Engineer: The binder covers a largely helical surface of protein S100-A14 from Astyanax mexicanus, where aromatic and aliphatic side chains lie among polar ones.

The target's sequence is MCSLSLYLSLSQSQFSDLEKAINTLVTNFHSASADKGPSLKADEFKNLLSSQLPNLVKTTGGDAGFGEVMKLMGVKDGEGITFKHFWSLIQNVASSQYGQLSHEKVSKCTCLLL

The starting design, an 80-residue minibinder, is HSDEERREMKRIILELMEEILDEMEEIVDKNPKKRYLKEIIEEMKRKARRFRRNIDDVDDEEFEIFRFLFKIFVTIFLKL

Computed backbone of the complex, before any changes:
């Protein structure tokens, strides 16, 4: 039987630099929220992306700056950034950066694959 | 490796993903503070079912992107 814990144990060492950067942003996302709540202010998120994940901003559309990132997330001016907005960004980045992802090795659950 | 073997591997991986997503959904149902994650879990379950139903037509690029997103989401879920 494969469980969530076993899956992660088998796959932990195969994260790409992009995955590590995304995990760092997620960790800092929750830490940056004053009440550990579900959203950040736009300026807080901009600072977080610029300082922690400059390559992510670079890779979201060539000349794209923070405005393009906000558009990809569907965030309006003045609106806080929720985790769902952030997840939308991750989905778009993954689609646009497929070439880097093609070298990812995701360990299959060994309990099913012998 | 034949095309049949590759499709069976995808099917097994998708079934495992759905099983893990079911476990994650049970955890979220017991913890209301994580309710905002339930919608994402449900979206991933729907996509995994769609891939399984259409396994012969699944684009390899789309499948690998989905595996990457699943791996990232599981990792995030365990840290929250």
């Amino acid at each position: 039987m494969c469980s969530l814990s076993l899956y992660l144990s088998l796959s932990q060492s195969q994260f790409s630099d992009l995955e590590k950067a995304i995990n760092t942003l997620v960790t800092n996302f929750h830490s940056a929220s004053a009440d550990k709540g579900p959203s950040l202010k736009a300026d807080e998120f901009k600072n977080l992306l610029s300082s922690q994940l400059p390559n992510l901003v670079k890779t979201t559309g060539g000349d794209a700056g923070f405005g393009e990132v906000m558009k990809l997330m569907g965030v309006k001016d003045g609106e806080g950034i929720t985790f769902k907005h952030f997840w939308s960004l991750i989905q778009n980045v993954a689609s646009s950066q497929y070439g880097q992802l093609s070298h990812e090795k995701v360990s299959k659950c060994t309990c099913l694959l012998l | 490796h034949s095309d049949e073997e590759r499709r069976e591997m995808k099917r097994i991986i998708l079934e495992l993903m759905e099983e893990i997503l079911d476990e994650m959904e049970e955890i979220v149902d017991k913890n209301p503070k994580k309710r905002y994650l339930k919608e994402i879990i449900e979206e991933m379950k729907r996509k995994a079912r769609r891939f399984r139903r259409n396994i012969d037509d699944v684009d390899d690029e789309e499948f690998e992107i989905f595996r990457f997103l699943f791996k990232i989401f599981v990792t995030i879920f365990l840290k929250l």

Analyst: Every structure and binding verdict here comes from computation rather than experiment.

Engineer: The first candidate swaps the binder's methionine 9 to arginine, isoleucine 12 to valine, isoleucine 65 to methionine and leucine 78 to alanine. Does it bind more poorly than the start?

Analyst: No, predicted binding is comparable. On helix 3, Met65 keeps target Tyr98 and adds Ser95, while Ala78 keeps target Leu8 but loses Leu4. The other two hardly reach the target. The start remains the current lead.

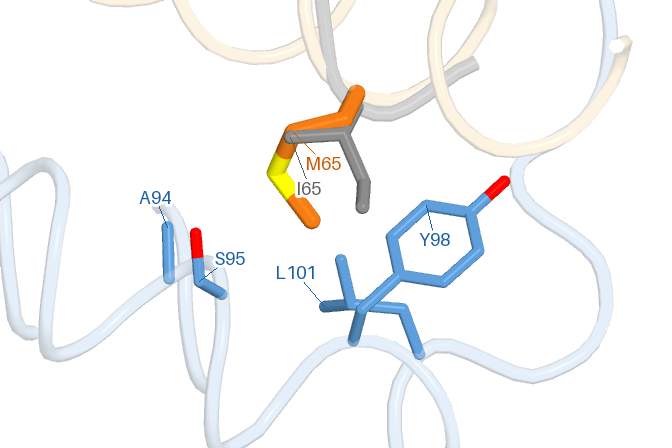
Isoleucine 65 to methionine near target Ser95 and Tyr98, with the old side chain gray, the new orange and target residues blue. Each close-up shows one of several predicted models, with close polar atoms joined by dashes; some don't hold up in repeat predictions, and the text doesn't count them.

Engineer: Would isoleucine 40 to proline with leucine 69 to isoleucine hurt the interaction?

Analyst: No, it is expected to stay about the same, and neither swap is kept. Pro40, on helix 2, loses target Trp87, and Ile69 loses target Ile90 and Ala94. New contacts from binder Tyr36 and Ile65 may compensate.

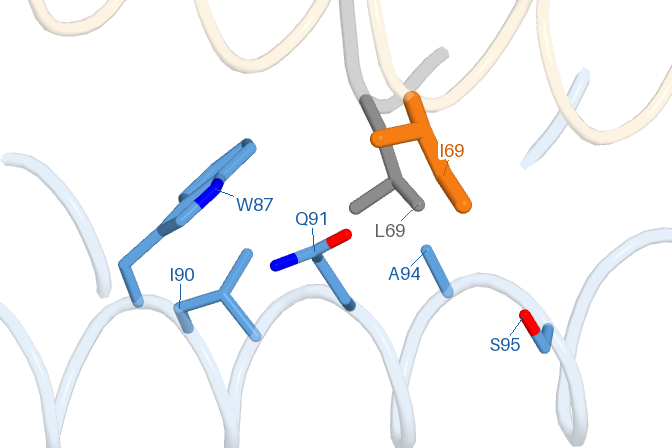
Leucine 69 to isoleucine beside target Trp87, Ile90, Gln91 and Ala94.

Engineer: Is leucine 16 to methionine with methionine 24 to tyrosine a downgrade?

Analyst: Yes, a predicted downgrade. In the current lead, these helix 1 residues meet target Cys2 and graze Leu4, respectively. The candidate has no reliable placement, so contacts cannot explain the loss.

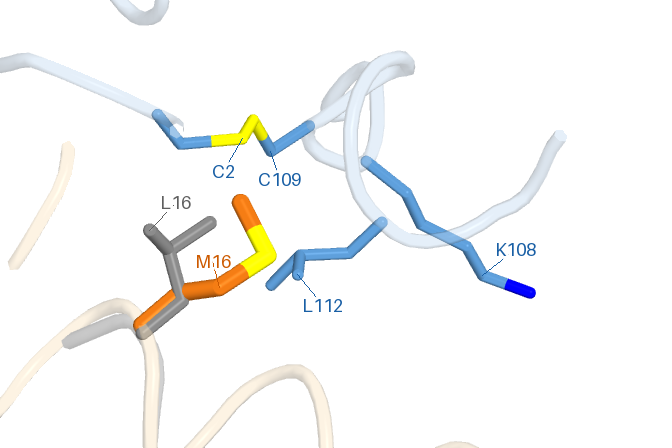
Leucine 16 to methionine, overlaid on the earlier pose near target Cys2.

Engineer: Does glutamate 61 to arginine with leucine 78 to glutamate make the binder stickier?

Analyst: Yes, it is modelled as stickier and becomes the current lead. Arg61 still lies against target Tyr98 and adds a hydrogen bond to the Ser95 backbone. At the other end of helix 3, Glu78 keeps target Leu8 but releases Leu4. Either swap could be responsible.

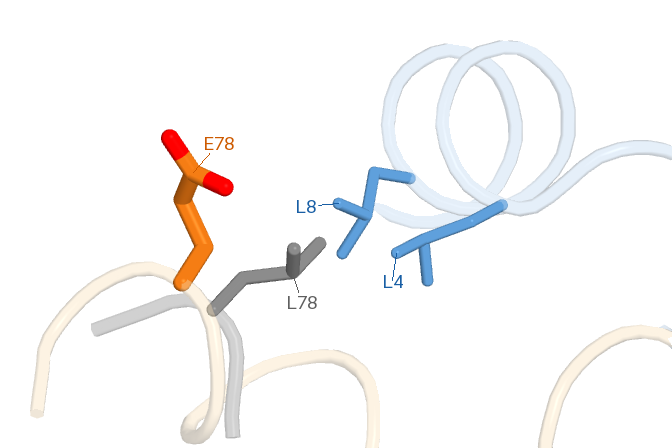
Leucine 78 to glutamate beside target Leu4 and Leu8.

Engineer: Rank this against the current lead: tyrosine 36 to glutamine, leucine 37 to tyrosine, threonine 75 to histidine and isoleucine 76 to glutamine.

Analyst: The candidate is predicted to be stronger, and all four swaps carry forward. Tyr37 takes over position 36's hydrogen bond to target His30. His75 keeps target Phe15, reaches Leu8 and Gln12, and bonds to Ser11. Gln76 adds hydrogen bonds to target Asn23 and Thr27, which isoleucine's side chain cannot make. Together they plausibly suit this polar patch better.

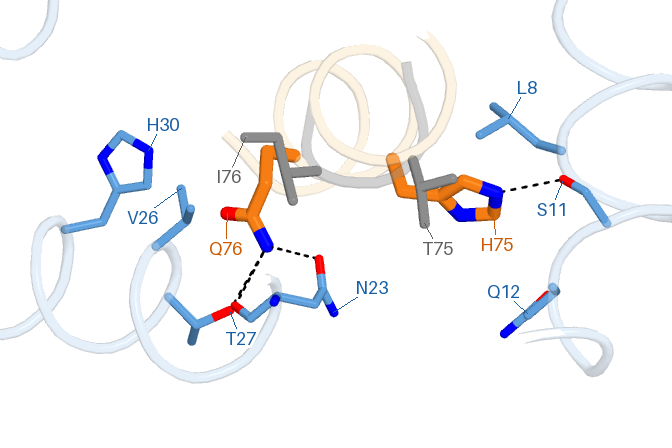
Threonine 75 to histidine and isoleucine 76 to glutamine near target Ser11, Asn23 and Thr27.

Engineer: Does the candidate with phenylalanine 68 to glutamate bind more poorly?

Analyst: Yes, far more poorly in the prediction, with no dependable bound arrangement. Phe68, midway along helix 3, touches target Glu19, Ile22, Ala94 and Leu101. A carboxylate there probably pays for burial and repels the target's glutamate.

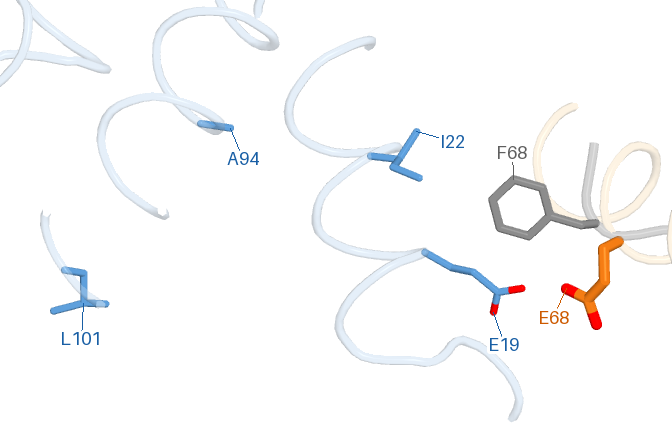
Phenylalanine 68 to glutamate with target Glu19, Ile22, Ala94 and Leu101.

Engineer: Would tyrosine 37 to leucine, arginine 61 to glutamate and histidine 75 to threonine hurt?

Analyst: Yes, the expected harm is large, and the binder's placement becomes uncertain. These reversions remove the side chains that bond to target His30, Ser95 and Ser11, suggesting those bonds matter collectively.

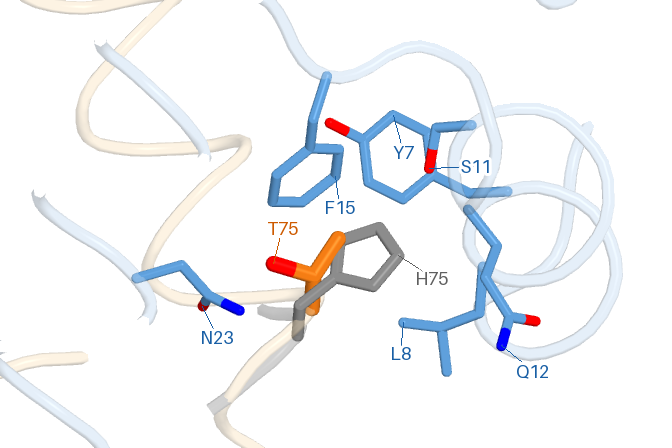
Histidine 75 to threonine, overlaid on the earlier pose near target Ser11 and Phe15.

Engineer: Should glutamine 76 to histidine count as a downgrade?

Analyst: No, the computed move is lateral, and Gln76 stays. Histidine gives up the bonds to target Asn23 and Thr27 but keeps Val26 and reaches Phe83, perhaps trading hydrogen bonding for ring packing.

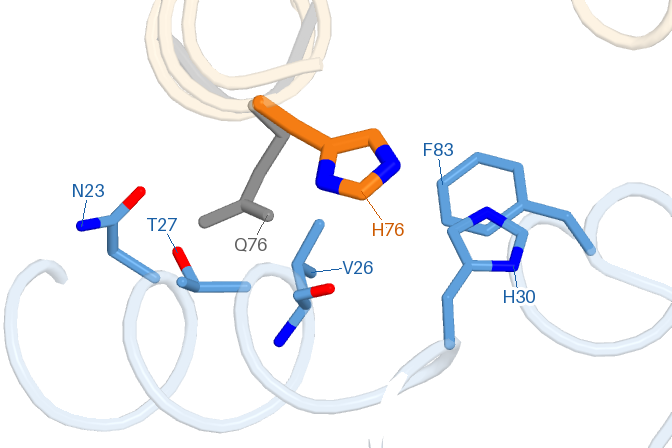
Glutamine 76 to histidine among target Asn23, Val26, Thr27 and Phe83.

Engineer: Are glutamate 19 to leucine, aspartate 60 to tyrosine and glutamate 78 to phenylalanine likely to make the binder stickier?

Analyst: No, it is predicted to be much less sticky. In the current lead, Glu78 rests on target Leu8, while binder Glu19 and Asp60 only brush the target. The candidate cannot be placed with confidence. Replacing three charges with hydrophobic groups may suit these edge positions poorly.

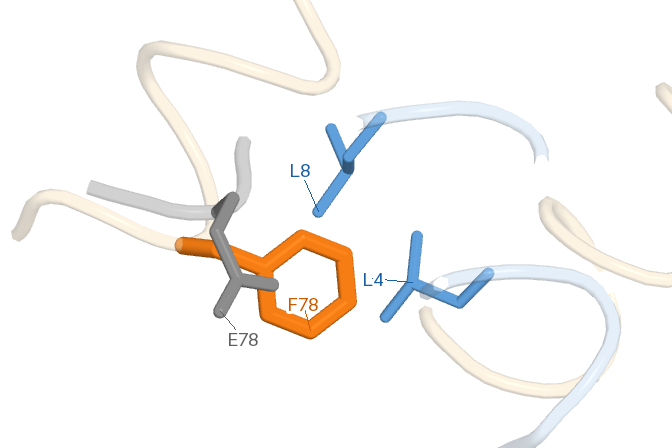
Glutamate 78 to phenylalanine near target Leu4 and Leu8.

Engineer: Which binds more strongly, isoleucine 40 to valine or the current lead?

Analyst: The candidate is modelled as stronger and becomes the current lead. Val40 keeps target Phe83 and Trp87 and adds Lys84, while binder Phe73 gains target Phe83 and binder Leu80 regains target His30. Removing one carbon may let the helices settle closer.

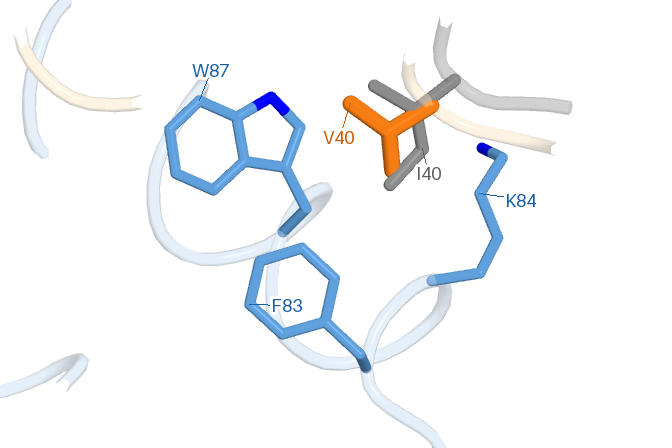
Isoleucine 40 to valine beside target Phe83, Lys84 and Trp87.

Engineer: Is binding poorer with phenylalanine 68 to leucine, phenylalanine 70 to methionine and phenylalanine 73 to leucine?

Analyst: No, predicted binding is stronger, and all three carry forward. Leu68 keeps target Leu18 and Glu19 but drops Ile22 and Ala94. Met70 eases away from target Tyr7, and Leu73 retains target Phe83 and Trp87. A slimmer helix 3 may seat better, since contacts appear elsewhere with target Met1, Phe83 and Tyr98.

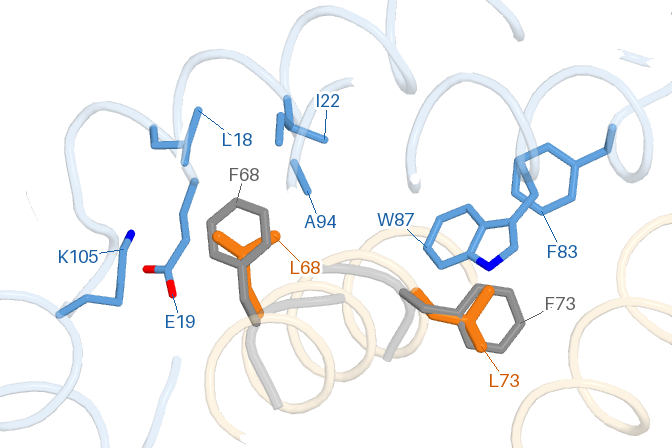
Phenylalanines 68 and 73 to leucine near target Leu18, Glu19, Phe83 and Trp87.

Engineer: Is methionine 24 to isoleucine with leucine 73 to tryptophan likely to hurt?

Analyst: Yes, it is expected to hurt badly. Ile24 nearly loses target Leu4. Trp73 still meets target Phe83 and Trp87, but binder Gln36 comes away from that phenylalanine. Crowding by the large ring, a looser helix 1, or both could be responsible.

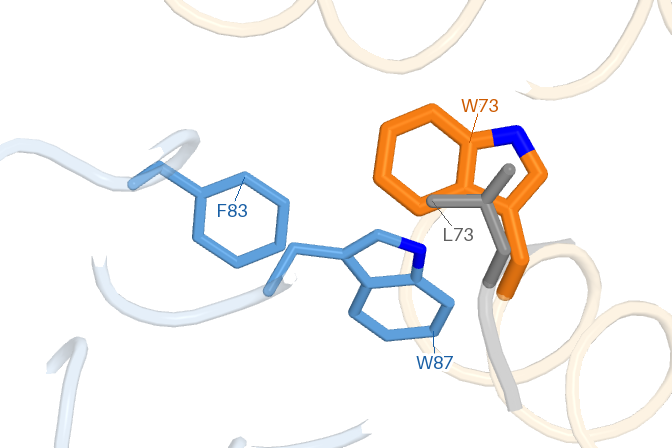
Leucine 73 to tryptophan against target Phe83 and Trp87.

Engineer: Is glutamate 78 to leucine a downgrade?

Analyst: Yes, a computed downgrade. Glu78 touches target Leu8, whereas the restored leucine finds no lasting partner, and helix 1 loses contacts with target Ser3 and Leu4. Glutamate may suit a partly exposed site, with its carbons against the target and its charge in water.

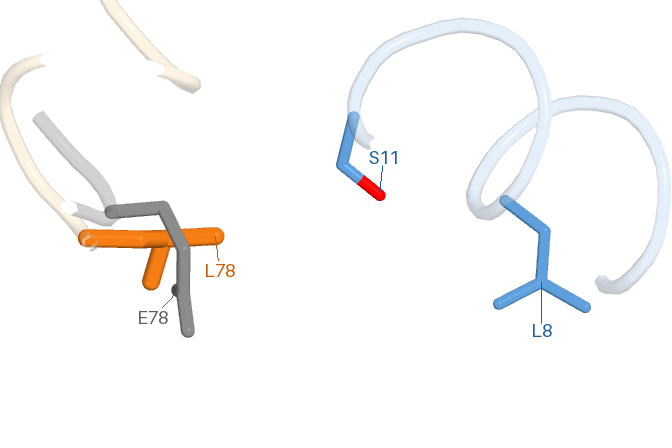
Glutamate 78 to leucine near target Leu8 and Ser11.

Engineer: Would tyrosine 37 to methionine, histidine 75 to serine and glutamine 76 to threonine make it stickier?

Analyst: No, far less sticky in the prediction. Met37 keeps target Phe83 but loses His30. Ser75 trades all the histidine's contacts for a bond to target Asn23, and Thr76 keeps only target Val26. The smaller side chains probably cannot span the polar patch.

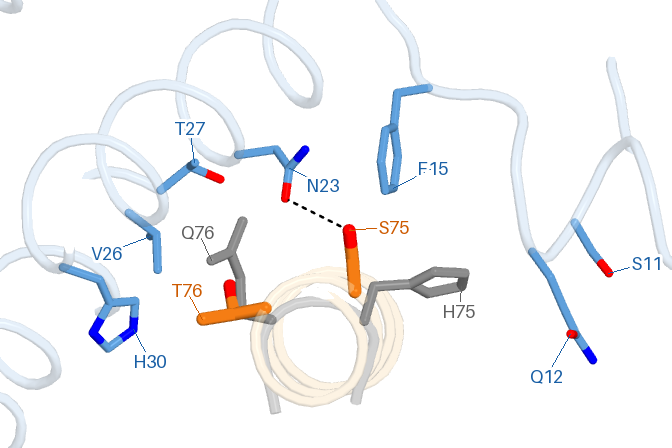
Histidine 75 to serine and glutamine 76 to threonine near target Ser11, Asn23, Val26 and Thr27.

Engineer: How does isoleucine 65 to methionine with isoleucine 72 to tyrosine rank?

Analyst: The current lead is predicted to bind much more strongly, and the candidate finds no convincing position. Ile72 sits among target Glu19, Ile22, Asn23 and Trp87, where tyrosine may be too bulky. Met65 appears in an earlier neutral candidate, which points toward Tyr72 without isolating it.

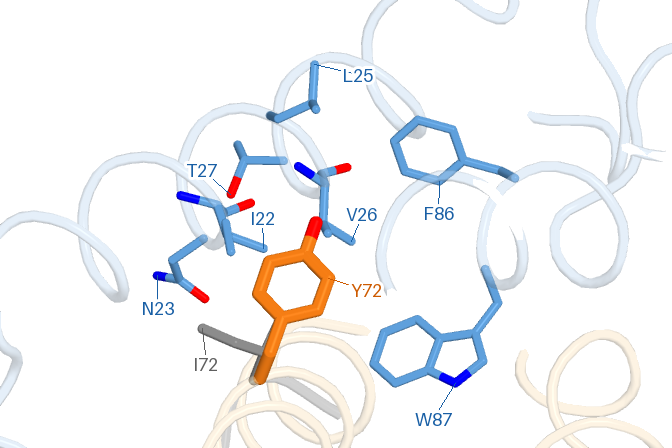
Isoleucine 72 to tyrosine, overlaid on the earlier pose near target Ile22, Asn23 and Trp87.

Engineer: Does it bind more poorly with glutamine 36 to glutamate, leucine 68 to methionine, glutamine 76 to arginine and leucine 80 to glutamine?

Analyst: Yes, modelled binding is far poorer. The replaced residues cover target Phe83, Leu18, Asn23 and His30, among others. Arginine might fit badly where Gln76 makes its hydrogen bonds, but without a trustworthy complex the cause stays open.

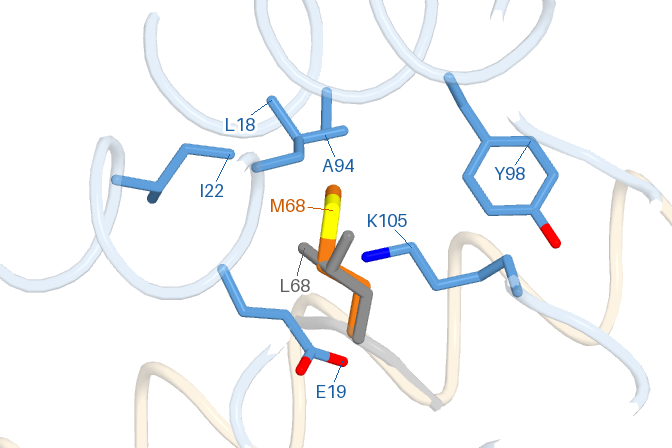
Leucine 68 to methionine, overlaid on the earlier pose near target Leu18, Glu19 and Ala94.

Engineer: Would swapping the binder's glutamate 19 to phenylalanine and isoleucine 27 to leucine hurt?

Analyst: Yes, it is expected to hurt. Phe19 cannot keep glutamate's hydrogen bond to target Ser3, and binder Glu23 loses its bond to that serine's backbone. Position 27 only grazes target Leu4 either way. The lost bonds plausibly loosen helix 1.

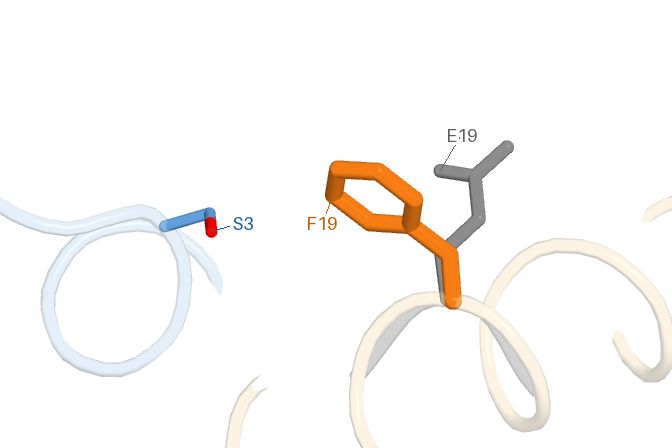
Glutamate 19 to phenylalanine beside target Ser3.

Engineer: Should leucine 80 to valine be considered a downgrade?

Analyst: No, it is a lateral move in the prediction, and Leu80 stays. The shorter valine scarcely reaches target His30, suggesting that this contact at the binder's tail contributes little.

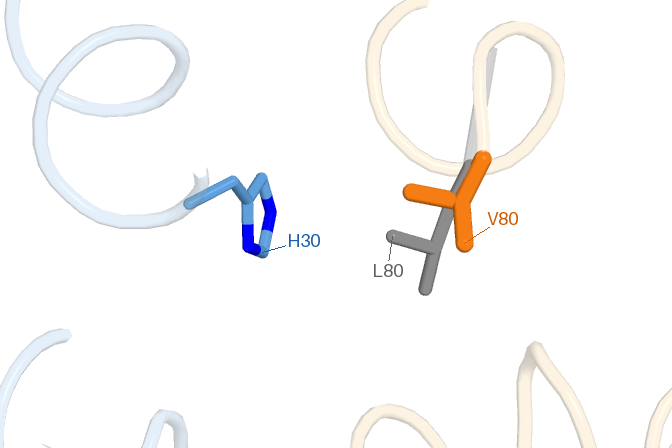
Leucine 80 to valine beside target His30.

Engineer: Does isoleucine 20 to alanine with leucine 68 to methionine make it stickier?

Analyst: No, computed binding is about unchanged, so the current lead stands. Ala20 loses target Ser3 but keeps Leu4 and Tyr7, while Met68 keeps target Leu18 and Glu19 and adds Ala94. The gains and losses may cancel.

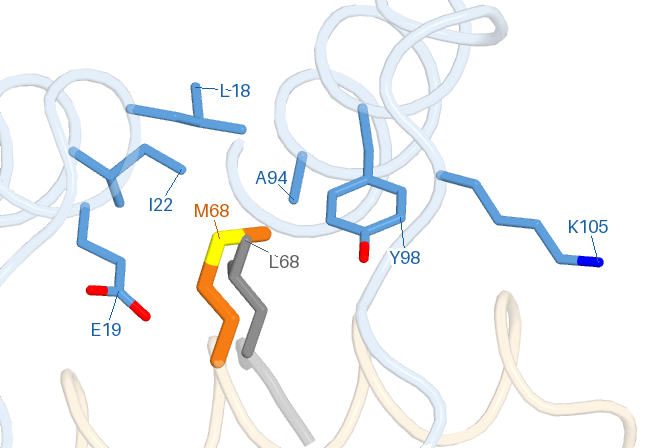
Leucine 68 to methionine near target Leu18, Glu19 and Ala94.

Engineer: Which design is best overall?

Analyst: The current lead, predicted to bind far better than the start, with a confidently modelled interface. It carries Gln36, Tyr37, Val40, Arg61, Leu68, Met70, Leu73, His75, Gln76 and Glu78.

Its sequence is HSDEERREMKRIILELMEEILDEMEEIVDKNPKKRQYKEVIEEMKRKARRFRRNIDDVDDREFEIFRLLMKILVHQFEKL

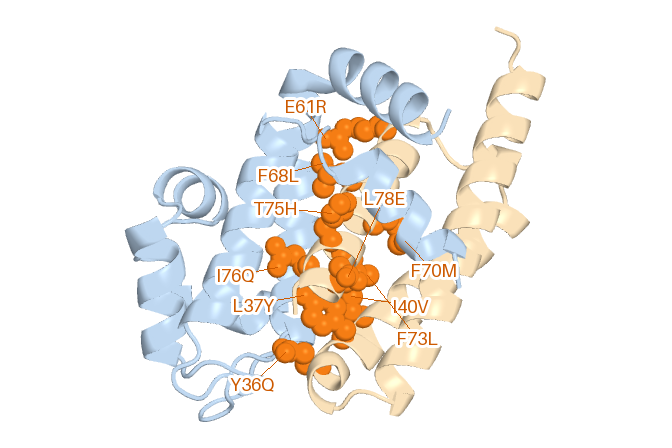
The whole final complex, with the target pale blue, the binder pale orange and side chains that differ from the start as orange spheres.

Engineer: What does this target want from a binder?

Analyst: The predictions favor moderately sized aliphatic side chains at binder positions 40, 68, 69, 72 and 73, covering target Leu18, Ile22, Phe83 and Trp87. Around that core they favor hydrogen bonding groups with enough reach: Tyr37 to target His30, Arg61 to target Ser95, His75 to target Ser11, and Gln76 to target Asn23 and Thr27, though histidine also serves at 76. Near the target's amino terminus, they favor glutamates at binder positions 19, 23 and 78.

They disfavor a negative charge at 68 and leucine at 78. With less certainty, because those swaps come in groups, they also disfavor large aromatic rings at 72 and 73, short side chains at 75 and 76, and hydrophobic replacements for the acidic residues at the edge.